The surface of ribonuclease E activity regulator RraA from Sphingomonas adhaesiva that concerns us is made of several loops and short stretches of strand. It mixes leucines, alanines and glycines with a few acidic residues. The binder is a 75-residue miniprotein with a helix and a small sheet. All structures and binding effects described here are predicted by computer, not measured in a laboratory.

Target sequence: MSVPESIATSTADLFDADPSGVAVCALPFIDYGGRARFRGPCSTLVASDDPSAIAQAVSEPGEGRVLVIDGLAVADCACLGDMLGRRAVDNGWAGVVVAGLVRDSAALAALPLGVRALGTTARRPFGRDGGAARDVSVNLGGVTFEPGLTVVADEDAVIALRRSETDRCRP

Starting binder sequence: MEDLDPEKYDFEEETVRLRISKDGTFDPDDMSDLIARQLALRKEGYKYLKSDINIIEKTPDSTTFEVIFYFYRPK

Predicted starting complex, target first:
């Protein structure tokens, strides 16, 4: 399903090999993690002011997946910090891509986890009235991230591979 | 958005500017405006659905985004 990790084909090379099959996310992500390069099937989340949804997501077996988060419902709060980052590592997630903010950036940089986000803050959400949605389509930077699509991140880009044909890549 | 029946739901969208400096700091006035618009919709019974974020300007010191966020509520 994905490119062999030992050869780690770059996002630029993946694009050149199949420009129509690669969706490039146009958001200016900053690398906050300890792994500059990561990839995996995506799982998606629309965050709410209730932090339990993100906590529940990273508590699941990650199985090498990348969690893609629309964090703009809580745009002034961090979607991920050191505790949930460590939990993501412990549960086998390859990375987290956040349209939004993170915190504890020095600690995140020490983790063997891919982390892409738009900035940092000290704030976290405290709400309890959810509206979070898991494994729905998430539209960020001109890319529709659907659960199961392969996400690839490196120093140049975050991309999604469009080539999950129904008769080849069914979960 | 997808699968929501427009006969059963009202929809609203809001478009805001959001400037982020090169060090990752959100412009406080833009952030305050974005938060205030979301709160106003929530007070009217709307729930957050999703957003769409695109770059509209980039300078050496900051990037300005157009953020379109989408809300819904039962009729």
């Amino acid at each position: 399903m994905s490119v062999p990790e030992s050869i780690a084909t770059s996002t630029a090379d993946l694009f050149d090999a199949d420009p129509s099959g690669v969706a490039v996310c146009a958001l200016p992500f900053i690398d906050y993690g300890g792994r500059a390069r990561f990839r995996g099937p995506c799982s998606t989340l629309v965050a709410s002011d209730d932090p339990s949804a993100i906590a529940q997501a990273v508590s699941e077996p990650g199985e090498g997946r990348v969690l893609v988060i629309d964090g703009l419902a809580v745009a002034d709060c961090a979607c991920l910090g050191d505790m949930l980052g460590r939990r993501a590592v412990d549960n086998g997630w390859a990375g987290v891509v956040v349209a939004g903010l993170v915190r504890d950036s020095a600690a995140l940089a020490a983790l063997p986890l891919g982390v892409r986000a738009l900035g940092t803050t000290a704030r976290r959400p405290f709400g309890r009235d959810g509206g979070a949605a898991r494994d729905v389509s998430v539209n960020l930077g001109g890319v529709t991230f659907e659960p199961g699509l392969t996400v690839v991140a490196d120093e140049d880009a975050v991309i999604a591979l469009r080539r999950s044909e129904t008769d080849r890549c069914r979960p | 958005m997808e699968d929501l029946d427009p006969e059963k739901y009202d929809f609203e969208e809001e478009t805001v500017r959001l400037r982020i400096s090169k060090d990752g700091t959100f412009d406080p006035d833009d952030m305050s405006d974005l938060i205030a618009r979301q709160l106003a919709l929530r007070k009217e019974g709307y729930k957050y659905l999703k957003s769409d974020i695109n770059i509209i300007e980039k300078t050496p010191d900051s990037t300005t985004f157009e953020v379109i966020f989408y809300f819904y509520r039962p009729k």

Each candidate is made from the baseline, the best design so far, and compared with it. Substitutions are always in the binder.

## Candidate 1

Problem: Are tyrosine 48 to serine, serine 51 to tryptophan and isoleucine 53 to valine predicted to improve on the starting design?

Solution: No, they are a step backward. All three lie in the binder's second strand. Neither design has a reliable placement on the target, so contacts cannot explain the decline. The start remains the baseline.

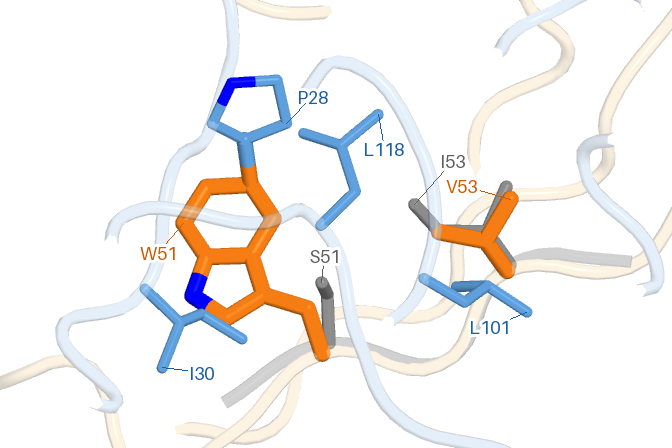
Serine 51 to tryptophan and isoleucine 53 to valine near target Pro28, Ile30, Leu101 and Leu118, with the old binder laid onto the new pose (old side chains gray, new ones orange, target residues blue). The close-ups each come from a single predicted structure, whose polar contacts are dashed; a bond that most other predictions lack is treated as absent in the text.

## Candidate 2

Problem: What do phenylalanine 26 to isoleucine, isoleucine 35 to valine and isoleucine 55 to threonine do to predicted binding?

Solution: They leave it about unchanged. Side chains shrink in a loop, the helix and the second strand, respectively, but the binder's placement is still uncertain. The baseline stays.

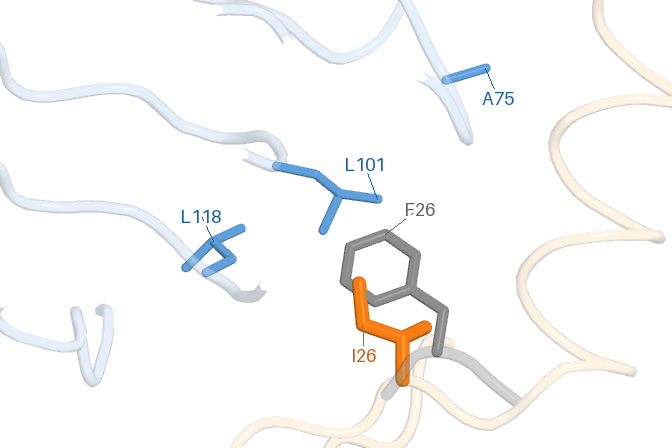
Phenylalanine 26 to isoleucine, with target Ala75, Leu101 and Leu118.

## Candidate 3

Problem: How should methionine 31 to glutamine with isoleucine 53 to valine rank against the baseline in predicted binding?

Solution: Below it. The helix becomes more polar and the second strand loses a little bulk, but there are no dependable contacts to interpret. Both substitutions are dropped.

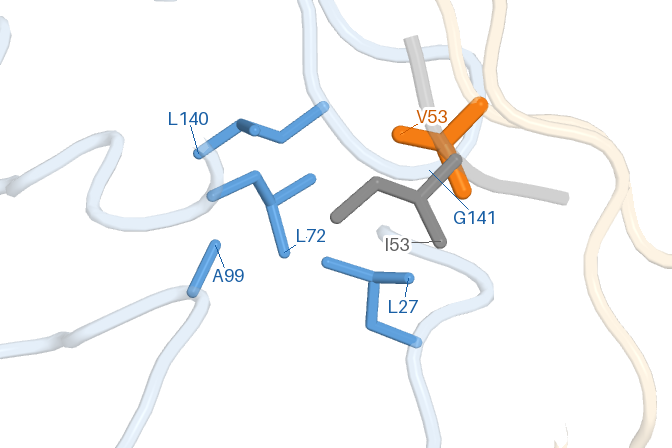
Isoleucine 53 to valine, with target Leu27, Leu72, Ala99, Leu140 and Gly141.

## Candidate 4

Problem: Are glutamate 2 to glycine and phenylalanine 65 to leucine likely to make the binder stickier?

Solution: Yes, it is predicted to be far stickier, and it now takes a definite position on the target. Leu65, in the binder's third strand, rests against target Leu27, while Gly2, near the start of the chain, makes no lasting contact. Leucine may fit this nonpolar spot better than a rigid aromatic ring, although the two substitutions are not tested apart. This becomes the baseline.

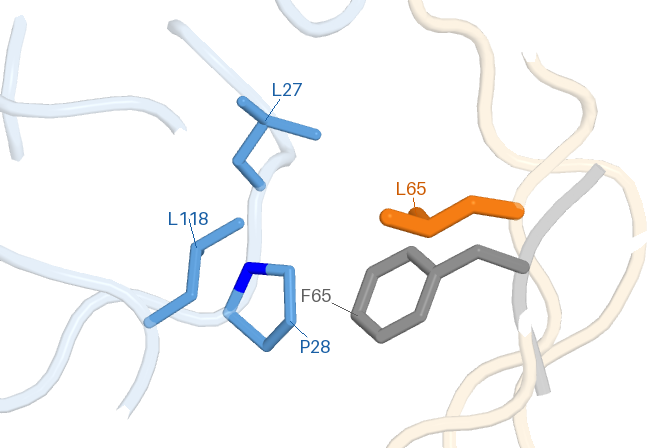
Phenylalanine 65 to leucine, with target Leu27, Pro28 and Leu118.

## Candidate 5

Problem: With serine 32 to alanine, threonine 59 to lysine and threonine 63 to serine, is predicted binding stronger or weaker?

Solution: Stronger. Binder positions 32 (helix) and 59 (second strand) have no consistent target contact before or after. In the third strand, Ser63 only grazes target Pro28, where threonine sat snugly.

Elsewhere, binder Leu65 settles on Pro28 and binder Asn54 gains a hydrogen bond to the backbone of target Gly142. Binder Ile55 leaves target Leu27, and binder Lys58 loses its hydrogen bond to the backbone of target Ala26. The gain may reflect this reseating, with no clear single cause. All three substitutions are carried forward.

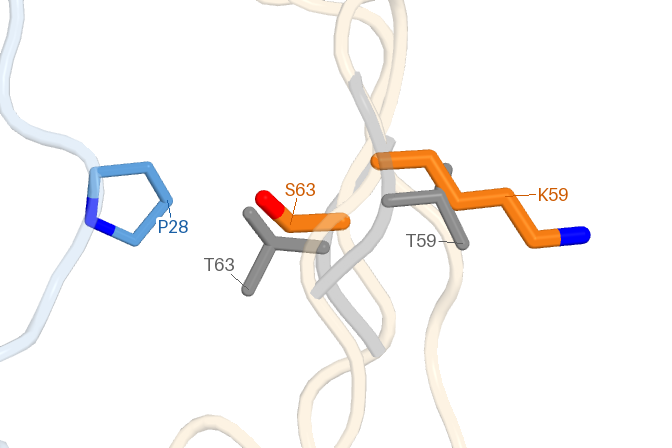
Threonine 63 to serine and threonine 59 to lysine, with target Pro28.

## Candidate 6

Problem: What do glycine 24 to threonine and leucine 65 to isoleucine do to predicted affinity?

Solution: They lower it sharply, and the binder loses its defined position. In the baseline, Gly24 sits in a binder loop that skims target Ile30, Leu118, Gly119 and Thr120, so there may be no room for a side chain. Isoleucine's branching could also disturb the fit on target Pro28. Neither substitution is kept.

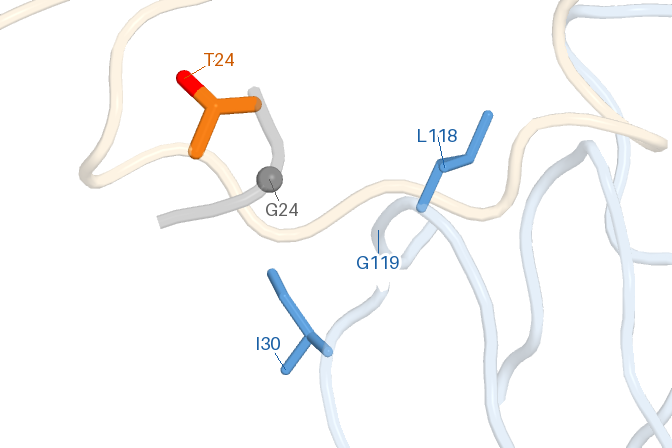
Glycine 24 to threonine near target Ile30, Leu118 and Gly119, with the variant laid onto the earlier design's pose.

## Candidate 7

Problem: Are glycine 24 to lysine, isoleucine 35 to lysine and leucine 65 to tryptophan predicted to be an improvement?

Solution: No, they are a large step backward, with no reliable placement. Binder Ile35 lies against target Asp76 in the baseline, but offering an opposite charge there does not rescue this combination. A side chain at 24 or a bulky ring beside target Pro28 could each cause crowding. The baseline stays.

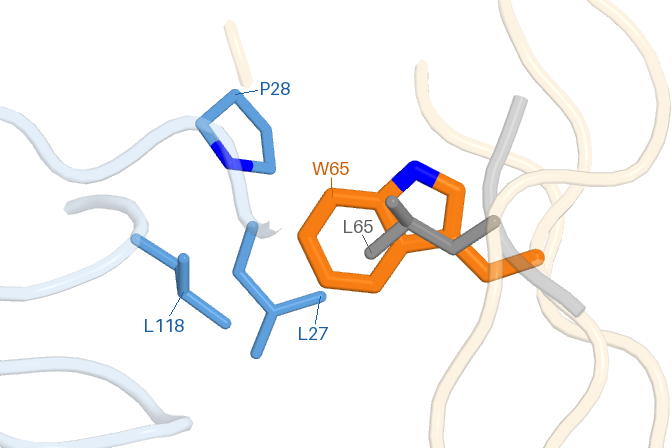
Leucine 65 to tryptophan, with target Leu27, Pro28 and Leu118.

## Candidate 8

Problem: How do isoleucine 20 to valine and isoleucine 53 to valine affect predicted binding?

Solution: They leave it much the same. In the binder's first strand, Val20 has only a slight hold on target Leu118, which isoleucine packed against. Val53 retains isoleucine's contacts with target Leu27, Leu72 and Leu140, and its backbone hydrogen bonds with target Asn139 and Gly141. New contacts, including a backbone hydrogen bond from binder Gly24 to target Thr120, bring no net gain. The baseline stays.

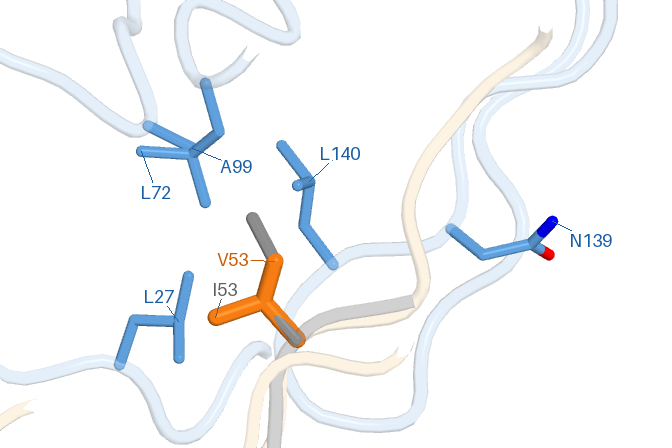
Isoleucine 53 to valine, with target Leu27, Leu72, Ala99, Asn139 and Leu140.

## Candidate 9

Problem: Where does the combination of methionine 31 to proline, lysine 47 to histidine and serine 51 to asparagine rank in predicted binding?

Solution: Far below the baseline, and its placement becomes uncertain. In the baseline, binder Met31 lies on target Ala75 and Asp76, binder Lys47 brushes target Asp129, and binder Ser51 hydrogen-bonds to target Asp70 through both backbone and side chain. Proline could distort the helix, and asparagine may be too long to reproduce serine's bonding. The causes cannot be separated, and all three are dropped.

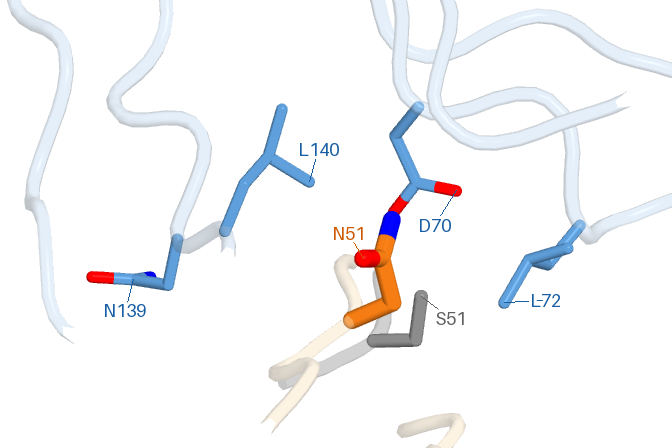
Serine 51 to asparagine near target Asp70, Leu72, Asn139 and Leu140, with the variant laid onto the earlier design's pose.

## Candidate 10

Problem: Should leucine 49 to isoleucine and leucine 65 to alanine make the binder stickier?

Solution: No, predicted binding is about unchanged. Either residue at binder position 49, in the second strand, just reaches target Val46. Ala65 gives up leucine's contact with target Pro28, and binder Ile20 moves there from target Leu118, perhaps compensating. Other packing appears, while hydrogen bonds to target Asp70 and Ala73 are lost. Leucine's contact at 65 thus seems dispensable, but the baseline stays.

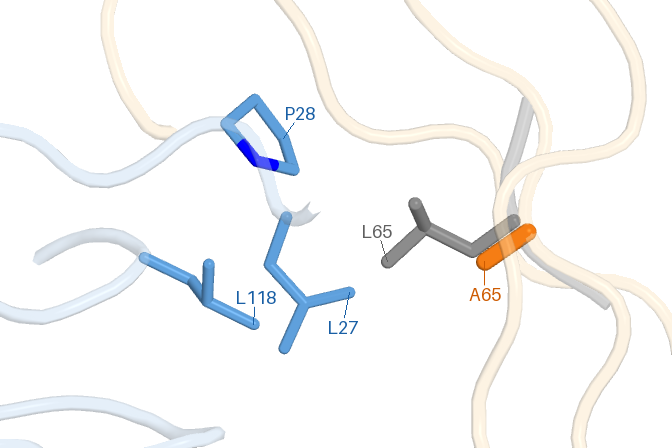
Leucine 65 to alanine, with target Leu27, Pro28 and Leu118.

## Candidate 11

Problem: Is binding predicted to be stronger or weaker with methionine 31 to glutamine and isoleucine 55 to leucine?

Solution: Stronger. Like methionine, binder Gln31 lies against target Asp76, but its amide also hydrogen-bonds to the backbone of target Ala75. Binder Leu55 keeps isoleucine's contact with target Ala26. Binder Gly24 gains a backbone hydrogen bond with target Thr120, while binder Phe26 and Leu34 meet target Leu72 and Ala75, respectively.

Glutamine plausibly suits this polar edge, though it is not tested alone, and it was part of a setback in candidate 3, before the binder had a defined position. Both substitutions enter the baseline.

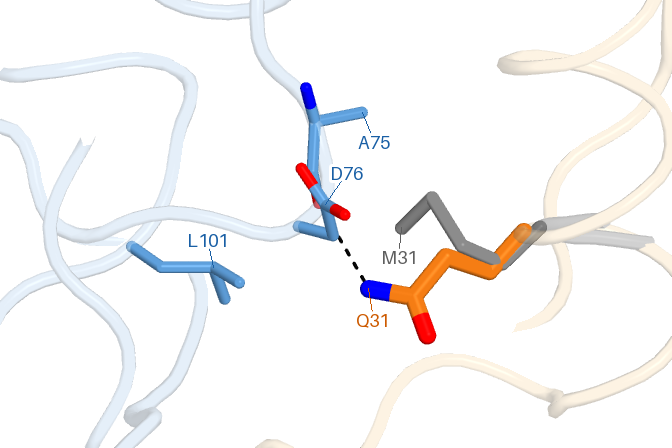
Methionine 31 to glutamine, with target Ala75, Asp76 and Leu101.

## Candidate 12

Problem: What happens to predicted affinity with aspartate 23 to lysine and isoleucine 53 to valine?

Solution: It falls steeply, and the placement is no longer dependable. In the baseline, binder Asp23 lightly touches target Ile30 and Tyr32. Since Val53 was tolerated in candidate 8, suspicion falls on the longer, oppositely charged lysine, which may unsettle the loop holding binder Gly24. The baseline stays.

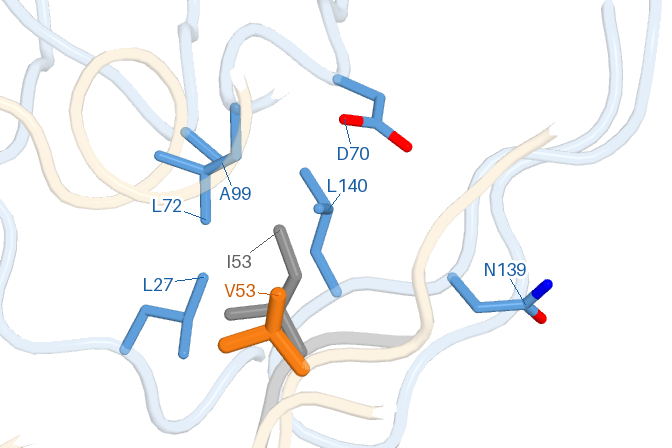
Isoleucine 53 to valine near target Leu27, Asp70, Leu72 and Leu140, with the variant laid onto the earlier design's pose.

## Candidate 13

Problem: Are isoleucine 53 to valine and lysine 58 to glutamine predicted to improve on the baseline?

Solution: No, the two designs are roughly equal. Val53 again preserves its packing and backbone bonds, and binder position 58, in the second strand, has no persistent contact either way. Binder Gly24 and Phe26 lose their links to target Thr120 and Leu72 at little apparent cost. Nothing is carried forward, but this result adds to the suspicion of Lys23 in candidate 12.

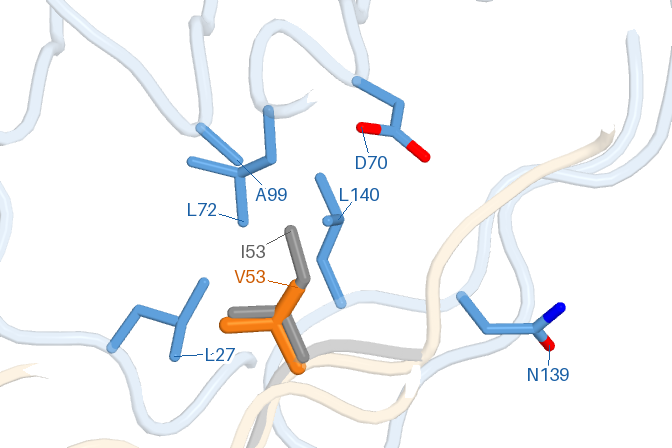
Isoleucine 53 to valine, with target Leu27, Asp70, Leu72 and Leu140.

## Candidate 14

Problem: What do glutamate 44 to lysine and tyrosine 46 to phenylalanine do to predicted binding?

Solution: They leave it essentially unchanged. These positions, in the binder's helix and the following loop, do not steadily engage the target, which probably explains why reversing a charge and removing a hydroxyl matter so little. The baseline stays.

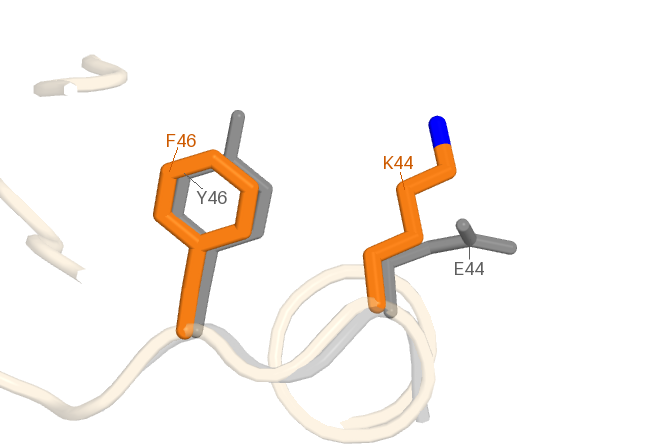
Glutamate 44 to lysine and tyrosine 46 to phenylalanine, with no target residue close enough to draw.

## Candidate 15

Problem: How should glutamine 38 to valine, isoleucine 53 to valine and valine 67 to isoleucine rank in predicted binding?

Solution: Below the baseline. From the binder's helix, Gln38 hydrogen-bonds to the backbone of target Leu72 and lies against target Ala73. Valine cannot make that bond and scarcely reaches Ala73. Binder Arg42 also loses its hydrogen bond to the Ala73 backbone, and the binder's Gly24 and Phe26 release target Thr120 and Leu72.

Val53 keeps its contacts, and binder position 67, in the third strand, still rests on Leu72. Added packing on target Leu72 and Ala75 apparently cannot make up for the losses. The baseline stays.

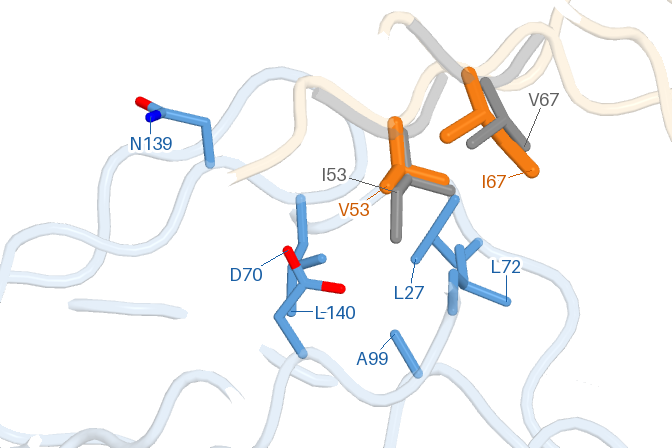
Isoleucine 53 to valine and valine 67 to isoleucine, with target Leu27, Asp70, Leu72 and Leu140.

## Candidate 16

Problem: Are isoleucine 35 to valine and asparagine 54 to arginine likely to make the binder stickier?

Solution: No, predicted binding holds steady. Binder Val35 still lies against target Asp76. Binder Arg54 gives up asparagine's hydrogen bond to the backbone of target Gly142 and only brushes target Leu27, which suggests that bond is not essential. Neither substitution is kept.

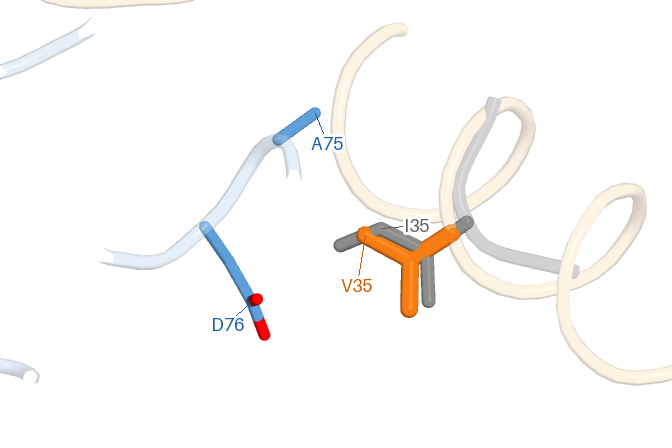
Isoleucine 35 to valine, with target Ala75 and Asp76.

## Candidate 17

Problem: With glutamine 38 to valine and isoleucine 53 to valine, is predicted binding stronger or weaker?

Solution: Weaker. The same contacts are gained and lost as in candidate 15, so Ile67 is not needed for that decline. Because Val53 is tolerated in candidate 13, the likeliest cause is the loss of Gln38's hydrogen bond to the target backbone, along with that of neighbouring binder Arg42. The baseline stays.

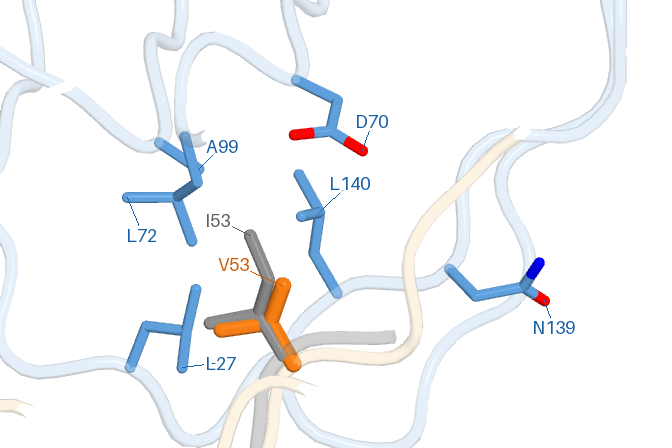
Isoleucine 53 to valine, with target Leu27, Asp70, Leu72 and Leu140.

## What the target wants

The best design is candidate 11, which has a confidently modelled interface and is predicted to bind far better than the start. It carries Gly2, Gln31, Ala32, Leu55, Lys59, Ser63 and Leu65.

Final binder sequence: MGDLDPEKYDFEEETVRLRISKDGTFDPDDQADLIARQLALRKEGYKYLKSDINLIEKKPDSSTLEVIFYFYRPK

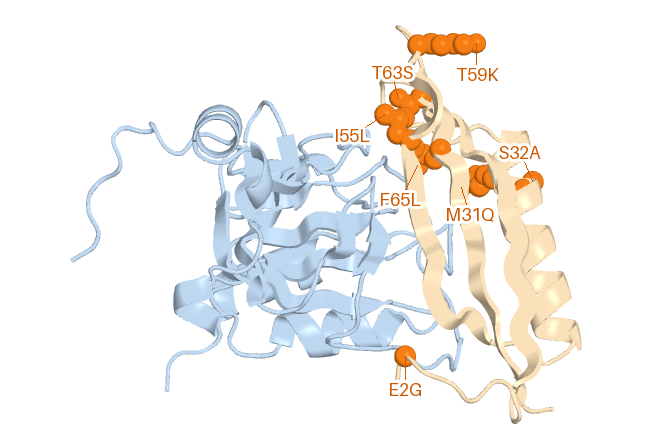
The whole final complex, with the target pale blue, the binder pale orange and the side chains that differ from the start as orange spheres.

The predictions favor a binder strand that pairs with the target backbone at Asn139 and Gly141, with isoleucine or valine at position 53 covering target Leu27, Leu72 and Leu140. Nonpolar binder residues surround it: Phe26, Tyr48 and Val67 on target Leu72, Ile20 and Phe26 on target Leu118, Leu55 on target Ala26, and Leu65 on target Pro28.

Along the polar edge, they favor side chains that donate hydrogen bonds. Binder Gln31, Gln38 and Arg42 reach the target backbone at Ala75, Leu72 and Ala73, respectively, with Gln38 the best supported by the comparisons. Arg42 also forms a salt bridge with target Asp49, and binder Tyr48 and Ser51 hydrogen-bond to target Asp70.

The predictions also favor keeping the binder's Asp23 and Gly24, and leucine or a smaller residue at 65. They argue against lysine at 23, a side chain at 24, proline at 31, valine at 38, larger residues at 51 and aromatic rings at 65, although each of these was tested only alongside other substitutions.